Q: What is the target, and where does the binder sit?

A: The target is a bacterial DUF3892 domain-containing protein. The binder, a nanobody, is modelled against a site made of a helix, neighboring strands and loops.

Q: Here is the target sequence: MITARIRCINKTDRSSAWERIRSVGGVNPDGKNWKLTLNDAIVGIENKTYAFYVERPAGDRVNVVLAKSAYGNKYLKTTSDGDQPNNLLSLPECP

And here is the starting nanobody: QVQLQESGGGLVQPGGSLRLSCAASGFTFSDYLMYWVRQAPGEGREWVSVINPGSDSTYYADSVKGRFTIARDNVKNTLYLLMDSLKSDDTAVYYCAAFKARTPSSSGRYHWGQGTQVTVSS

Here is the predicted structure of the unmutated complex.
Amino acid sequence: MITARIRCINKTDRSSAWERIRSVGGVNPDGKNWKLTLNDAIVGIENKTYAFYVERPAGDRVNVVLAKSAYGNKYLKTTSDGDQPNNLLSLPECP
Amino acid sequence: QVQLQESGGGLVQPGGSLRLSCAASGFTFSDYLMYWVRQAPGEGREWVSVINPGSDSTYYADSVKGRFTIARDNVKNTLYLLMDSLKSDDTAVYYCAAFKARTPSSSGRYHWGQGTQVTVSS
Repeated sequence: MITARIRCINKTDRSSAWERIRSVGGVNPDGKNWKLTLNDAIVGIENKTYAFYVERPAGDRVNVVLAKSAYGNKYLKTTSDGDQPNNLLSLPECP
Repeated sequence: QVQLQESGGGLVQPGGSLRLSCAASGFTFSDYLMYWVRQAPGEGREWVSVINPGSDSTYYADSVKGRFTIARDNVKNTLYLLMDSLKSDDTAVYYCAAFKARTPSSSGRYHWGQGTQVTVSS
């Protein structure tokens, strides 16, 4: 299992929790950027290829988890989030 | 060309055991995460187990923990699934899959085998 920090996202104009994020990204130890579509990140969590976390401004680490809407739509949030993925939504846009 | 060939499936009674094998060719096997995935009739795919390239880390779905063992032989380029205490719910087509072990990448791809049928029937 590969552990990685999400440092950035790409947003949509949508407001539903499962639709607001289209991709997640970060920086590898070699300094190169990485980016995954939301679906590829979800599949990677489900099959234990990846474990993701975010680092909040205070420096604390929060794990990213798979969530489902009331309609069964899969999306990402952190363990400290309610229904909206607010800790992810506060990240800057990926280049 | 990446090739994955499963074998060892068959019909077994409940409580029985099977060993599945997956022969790999066309890639550097020791660089890849290896998976067992199963699909029962009318069901979606279930990720059963995964093993790291160095065999230093494994994961099992809750439905198979304590009954199934994943292993790999990087010399023979072969992945195994040792299945003990089989139940009717384990009836499925079992696939092996390969994913190059690396940091996250937008170009990562899973390579799939053809599957082998396991039937657990009383």

How should I read the comparisons?

A: Every structure and outcome reflects how a prediction model sees the interface; none is measured in a lab. Each variant is compared with the template, the best design so far. Numbering is sequential along each chain, with no antibody scheme, and all substitutions are in the binder.

Q: What does Asn52 to Tyr do in CDR2?

A: The variant is less likely to bind, by the model. Asn52 hydrogen-bonds to the backbone of target Met1, whereas with tyrosine the binder cannot be placed reliably. The large ring may fit poorly here.

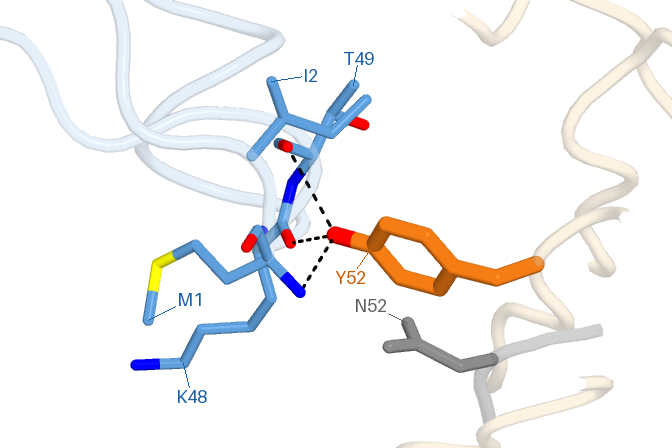
Asn52 to Tyr, with the old side chain gray, the new one orange, and target Met1, Ile2, Lys48 and Thr49 blue. Dashes in these pictures mark polar contacts in a single prediction; the text follows the consensus of the predictions, so the two can differ.

Q: And Gly108 to Pro, in CDR3?

A: The model finds binding more likely, and this becomes the template. Glycine has no consistent contact, but proline rests against target Leu36 and Asp40. Binder Pro104 gains a backbone hydrogen bond to target Asn28, and binder Ser106 bonds to the backbone of target Lys35. Proline may stiffen the loop in a useful shape.

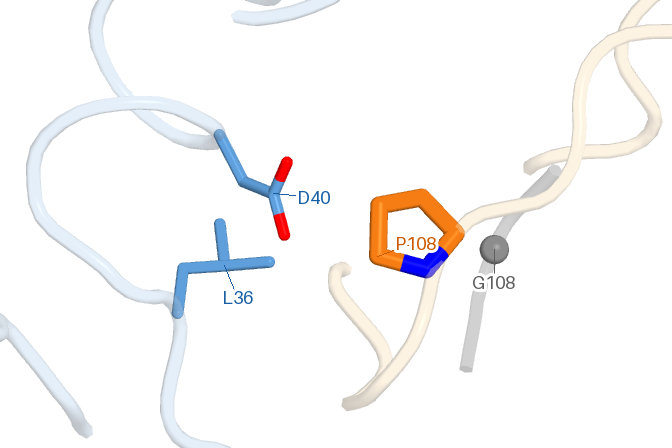
Gly108 to Pro, beside target Leu36 and Asp40.

Q: What about Tyr35 to Leu, in CDR1?

A: Predicted binding becomes far less likely. Tyr35 lies against target Asn47 and hydrogen-bonds to target Thr49. Leucine has neither ring nor hydroxyl to offer these polar partners, which may be why no dependable pose emerges.

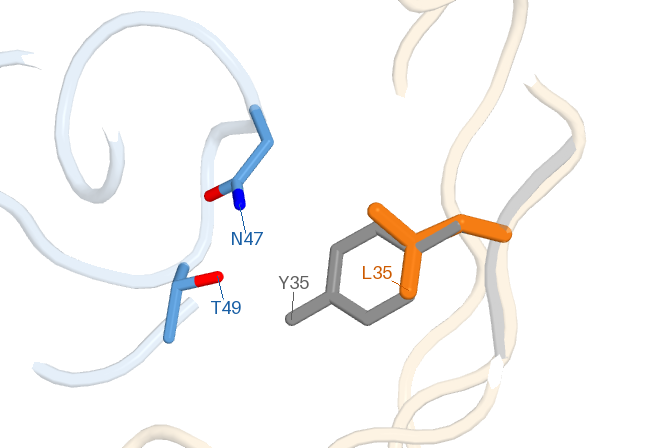
Tyr35 to Leu, overlaid on the earlier pose, with target Asn47 and Thr49.

Q: How about Tyr59 to Gln in CDR2, with Ala101 to Asn and Thr103 to Ile in CDR3?

A: This variant is far less likely to bind, by the model. In the template, Tyr59 meets target Met1 and Lys48, Ala101 grazes target Ile2 and Tyr50, and Thr103 hydrogen-bonds to target Asn28. The variant's placement is uncertain, and no single substitution can be blamed.

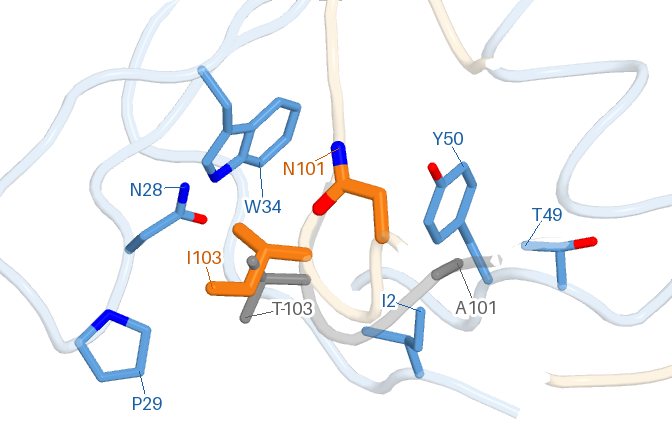
Thr103 to Ile and Ala101 to Asn, near target Ile2, Asn28 and Tyr50.

Q: What happens with Pro104 to Arg, in CDR3?

A: The modelled chance of binding falls sharply. Pro104 nestles against target Ala4, Trp34 and Tyr50, while arginine yields no trustworthy pose. That largely nonpolar patch probably suits a compact ring better than a long, charged chain.

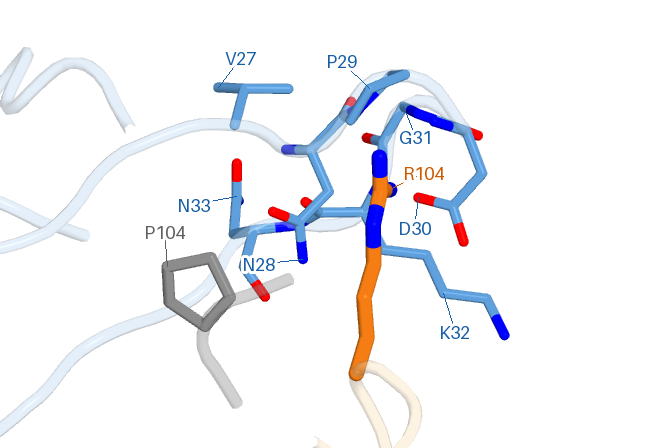
Pro104 to Arg, overlaid on the earlier pose, with target Val27 through Asn33.

Q: And Asn52 to His, with Arg102 to Ser and Tyr110 to Phe in CDR3?

A: Together they make binding more likely in the model, so all are carried forward. Asn52 only brushes target Met1 in the template; histidine hydrogen-bonds to the backbones of target Met1 and Lys48 and lies against Met1 and Thr49. Binder position 102 stays marginal, Phe110 loses the hydrogen bond to target Asn47, and Pro108 loses its packing. Histidine plausibly supplies the gain, but it is not isolated here.

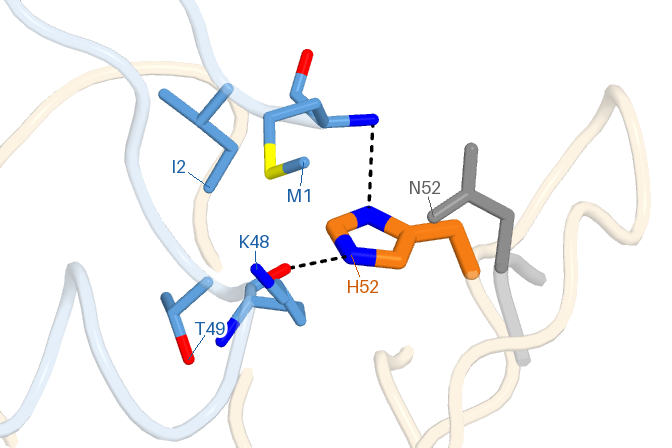
Asn52 to His, among target Met1, Ile2, Lys48 and Thr49.

Q: What about Leu33 to Phe in CDR1, with His52 to Gly?

A: The model rates the pair far less likely to bind. Binder position 33 trades target Thr49 for Met1 and Ile2, while glycine keeps none of histidine's contacts. Added packing by binder Trp47 and Pro108 apparently cannot compensate.

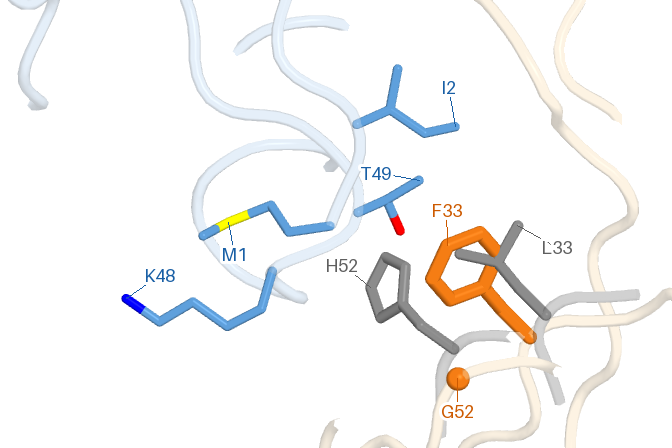
Leu33 to Phe and His52 to Gly, with target Met1, Ile2, Lys48 and Thr49.

Q: How does Tyr59 to Asp fare?

A: Binding is predicted to be much less likely. Tyrosine leans on target Met1 and Lys48, and with aspartate the pose is unresolved. A negative charge might seem apt beside lysine, but the ring's broad surface seems to matter more.

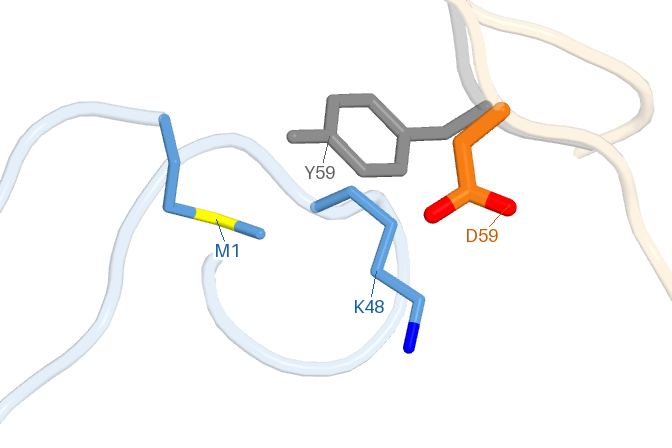
Tyr59 to Asp, beside target Met1 and Lys48.

Q: And Leu33 to His?

A: This variant is more likely to bind, by the model, and becomes the template. Leucine contacts target Thr49; histidine instead meets target Ile2. Binder Pro108 regains target Asp40, though His52 loses target Thr49 and Pro104 loses its backbone hydrogen bond. These mixed changes do not clearly explain the gain.

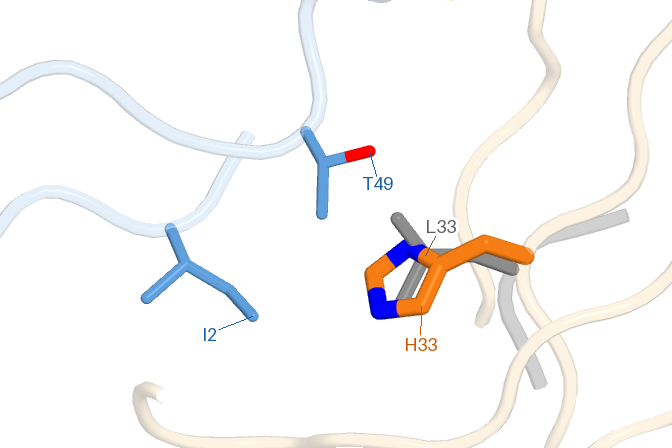
Leu33 to His, near target Ile2 and Thr49.

Q: What about Ser102 to Arg with Phe110 to Tyr?

A: The predicted likelihood of binding rises, and both starting residues return to the template. Phe110 only skims target Asn47, whereas tyrosine hydrogen-bonds to it and rests on target Val43. Binder Pro104 recovers its backbone bond, and Pro108 again reaches target Leu36. Either residue at 102 just grazes target Ile2, so the hydroxyl is the likelier explanation, though the substitutions come together.

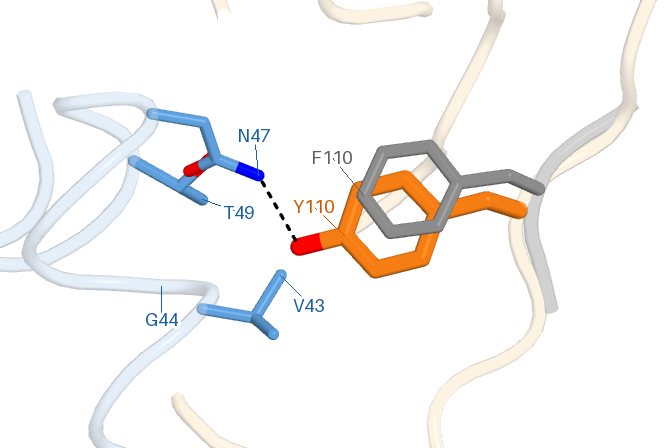
Phe110 to Tyr, with target Val43, Gly44, Asn47 and Thr49.

Q: What do Arg102 to Gln, Pro108 to Asp and Tyr110 to Phe do together?

A: Binding is about as likely as before, by the model, so the template stays. Asp108 loses proline's packing, Phe110 loses tyrosine's hydrogen bond, and the bonds from binder Pro104 and Ser106 disappear. New contacts may offset this: binder Pro104 reaches target Leu36, Ser105 makes a backbone hydrogen bond to target Tyr50, and Ser107 bonds to target Asp40.

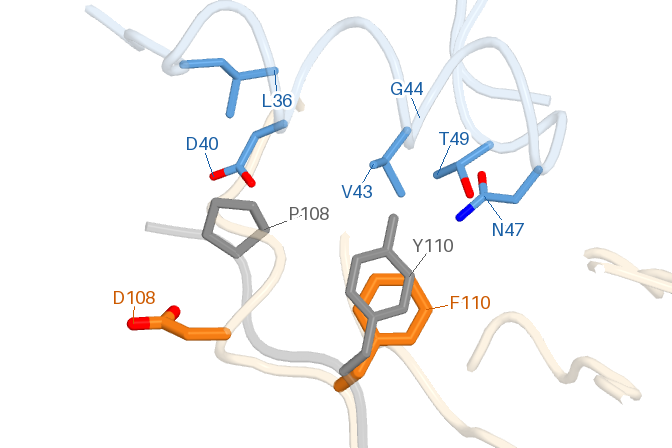
Tyr110 to Phe and Pro108 to Asp, near target Leu36, Asp40, Val43 and Asn47.

Q: And His52 to Ile, Thr103 to Ile and Pro108 to Asp?

A: The model makes this combination far less likely to bind. Ile52 only brushes target Met1 and Lys48, and Ile103 touches target Asn28 without threonine's hydrogen bond. Asp108 has no lasting contact, and binder Pro104 and Ser106 lose their bonds. The combined loss of polar contacts probably matters.

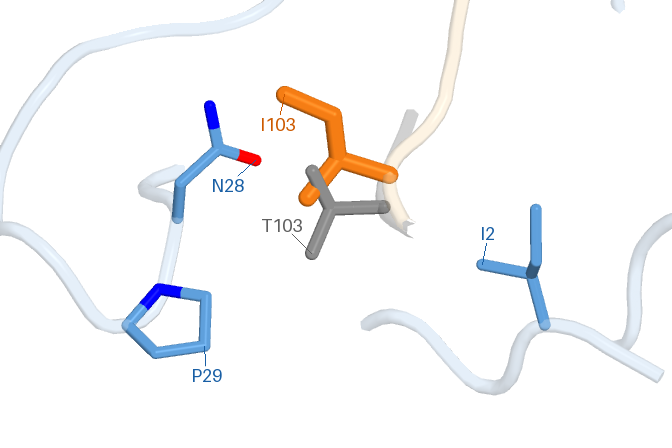
Thr103 to Ile, beside target Ile2, Asn28 and Pro29.

Q: What does His52 to Phe do alone?

A: It lowers the predicted chance of binding. Phenylalanine still lies against target Met1 but cannot make histidine's hydrogen bonds to the target backbone, and binder His33 loses target Ile2. A ring alone seems insufficient.

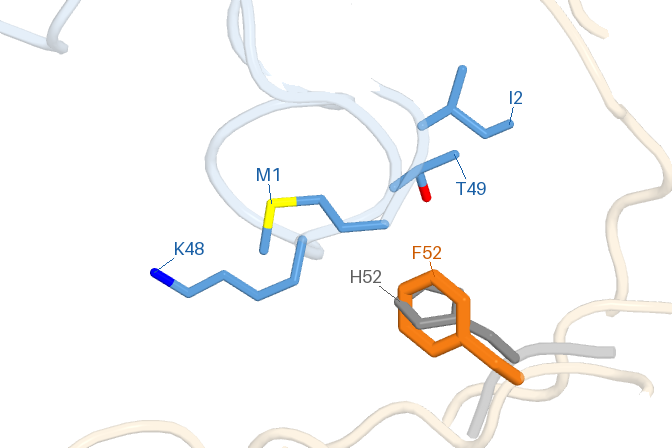
His52 to Phe, among target Met1, Ile2, Lys48 and Thr49.

Q: How about Tyr35 to Thr, with Thr103 to Leu and Ser105 to Trp in CDR3?

A: By the model, binding is far less likely. The pose shifts: Leu103 settles against target Ile2, Trp34, Tyr50 and Phe52, and Trp105, replacing a peripheral serine, meets target Asn33, Trp34, Lys35 and Pro95. But Thr35 loses tyrosine's contacts, His33 leaves target Ile2, and His52 leaves target Met1. New hydrophobic packing apparently does not replace those anchors.

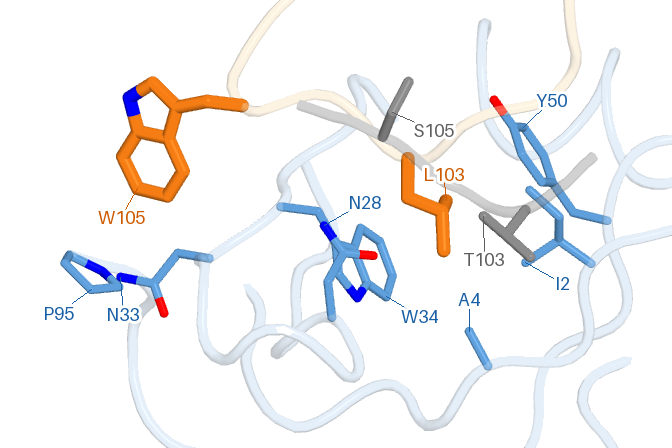
Thr103 to Leu and Ser105 to Trp, with the old binder overlaid on the new pose, near target Ile2, Trp34, Tyr50 and Pro95.

Q: And Thr103 to Leu alone?

A: That variant is less likely to bind in the prediction. Leucine touches target Asn28 and Pro29 but loses threonine's hydrogen bond to Asn28, while binder His52 loses its bond to target Met1. A small hydroxyl-bearing side chain seems better suited to the asparagine.

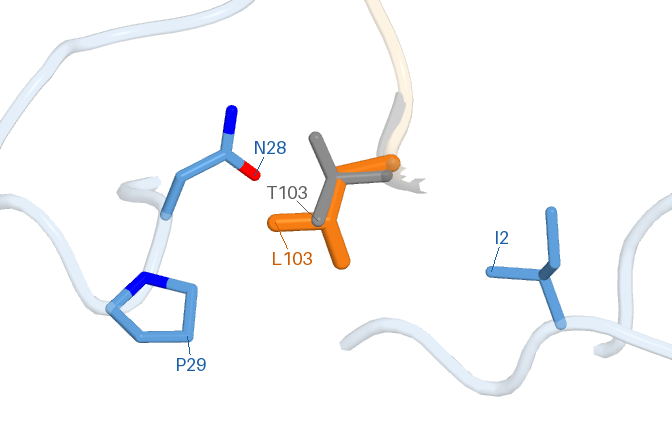
Thr103 to Leu, beside target Ile2, Asn28 and Pro29.

Q: What about Val50 to Asp, in CDR2?

A: The computed likelihood of binding drops steeply. Valine makes only glancing contact with target Asn47 and Lys48, yet aspartate leaves no reliable pose. Lost contacts hardly explain this; burying a charge may be the cost.

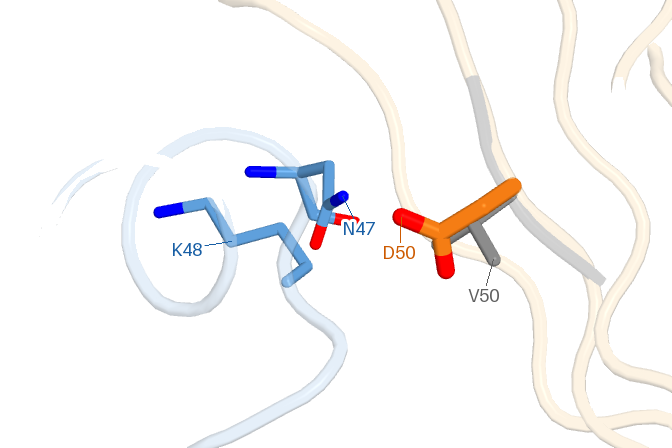
Val50 to Asp, overlaid on the earlier pose, with target Asn47 and Lys48.

Q: What follows from Tyr35 to Ala, with Phe99 to Glu and Thr103 to Pro in CDR3?

A: The model judges binding far less likely. The substitutions remove the rings resting on target Asn47 and Thr49 and the hydroxyls bonding to target Thr49 and Asn28. No convincing pose remains, and their effects cannot be separated.

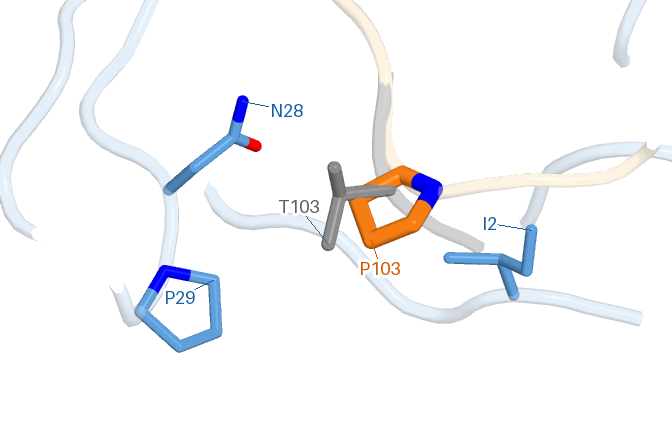
Thr103 to Pro, near target Ile2, Asn28 and Pro29.

Q: And His52 to Asn, with Phe99 to Pro and Arg109 to Ser in CDR3?

A: This variant is also much less likely to bind, by the model. In the template, His52 bonds to the target backbone and Phe99 covers target Thr49, while Arg109 has no regular target partner. The variant cannot be placed with confidence; lost contacts or a distorted CDR3 could contribute.

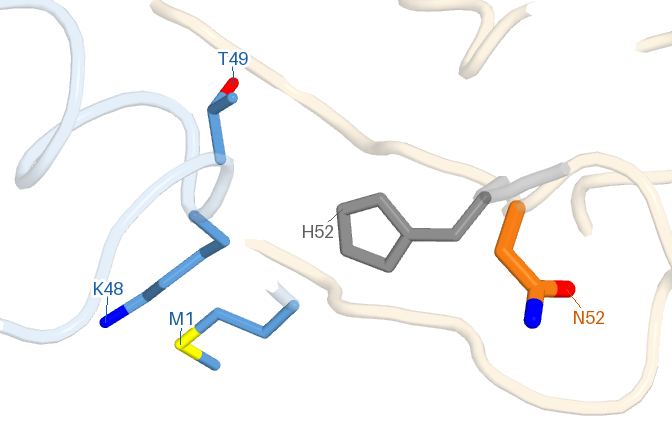
His52 to Asn, overlaid on the earlier pose, with target Met1, Lys48 and Thr49.

Q: Which design ranks best overall?

A: The template carrying Leu33 to His, Asn52 to His and Gly108 to Pro. By the model, it is far more likely to bind than the start, and its interface is confidently predicted.

Its sequence is: QVQLQESGGGLVQPGGSLRLSCAASGFTFSDYHMYWVRQAPGEGREWVSVIHPGSDSTYYADSVKGRFTIARDNVKNTLYLLMDSLKSDDTAVYYCAAFKARTPSSSPRYHWGQGTQVTVSS

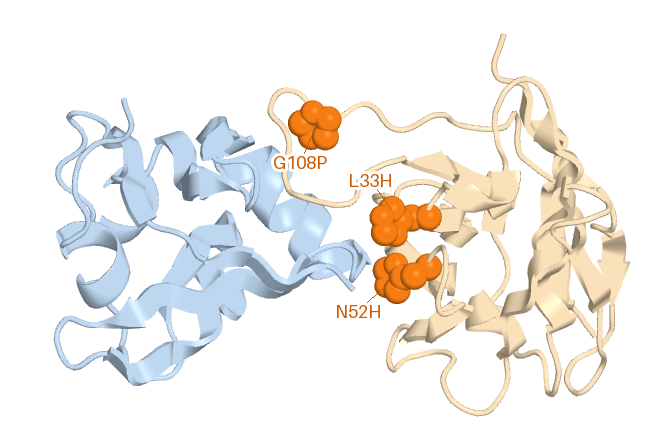
The whole final complex, with the target pale blue, the binder pale orange, and side chains that differ from the start as orange spheres.

Q: What does this target want from a binder?

A: The predictions favor side chains that both pack and hydrogen-bond: Tyr35 at target Asn47 and Thr49, His52 at target Met1 and Lys48, Thr103 at target Asn28, and probably Tyr110 at target Val43 and Asn47. They also favor compact Pro104 against target Ala4, Trp34 and Tyr50, Pro108 against target Leu36 and Asp40, aromatic Tyr59 over target Met1 and Lys48, and His33 beside target Ile2. Binder Phe99 and framework Trp47 complete the packing.

Binder positions 102, 108 and 110 show some latitude, at least in combination. The predictions disfavor aspartate at binder positions 50 and 59, arginine at 104, and side chains that give up the hydrogen bonds at 35, 52 or 103, even when they add hydrophobic surface.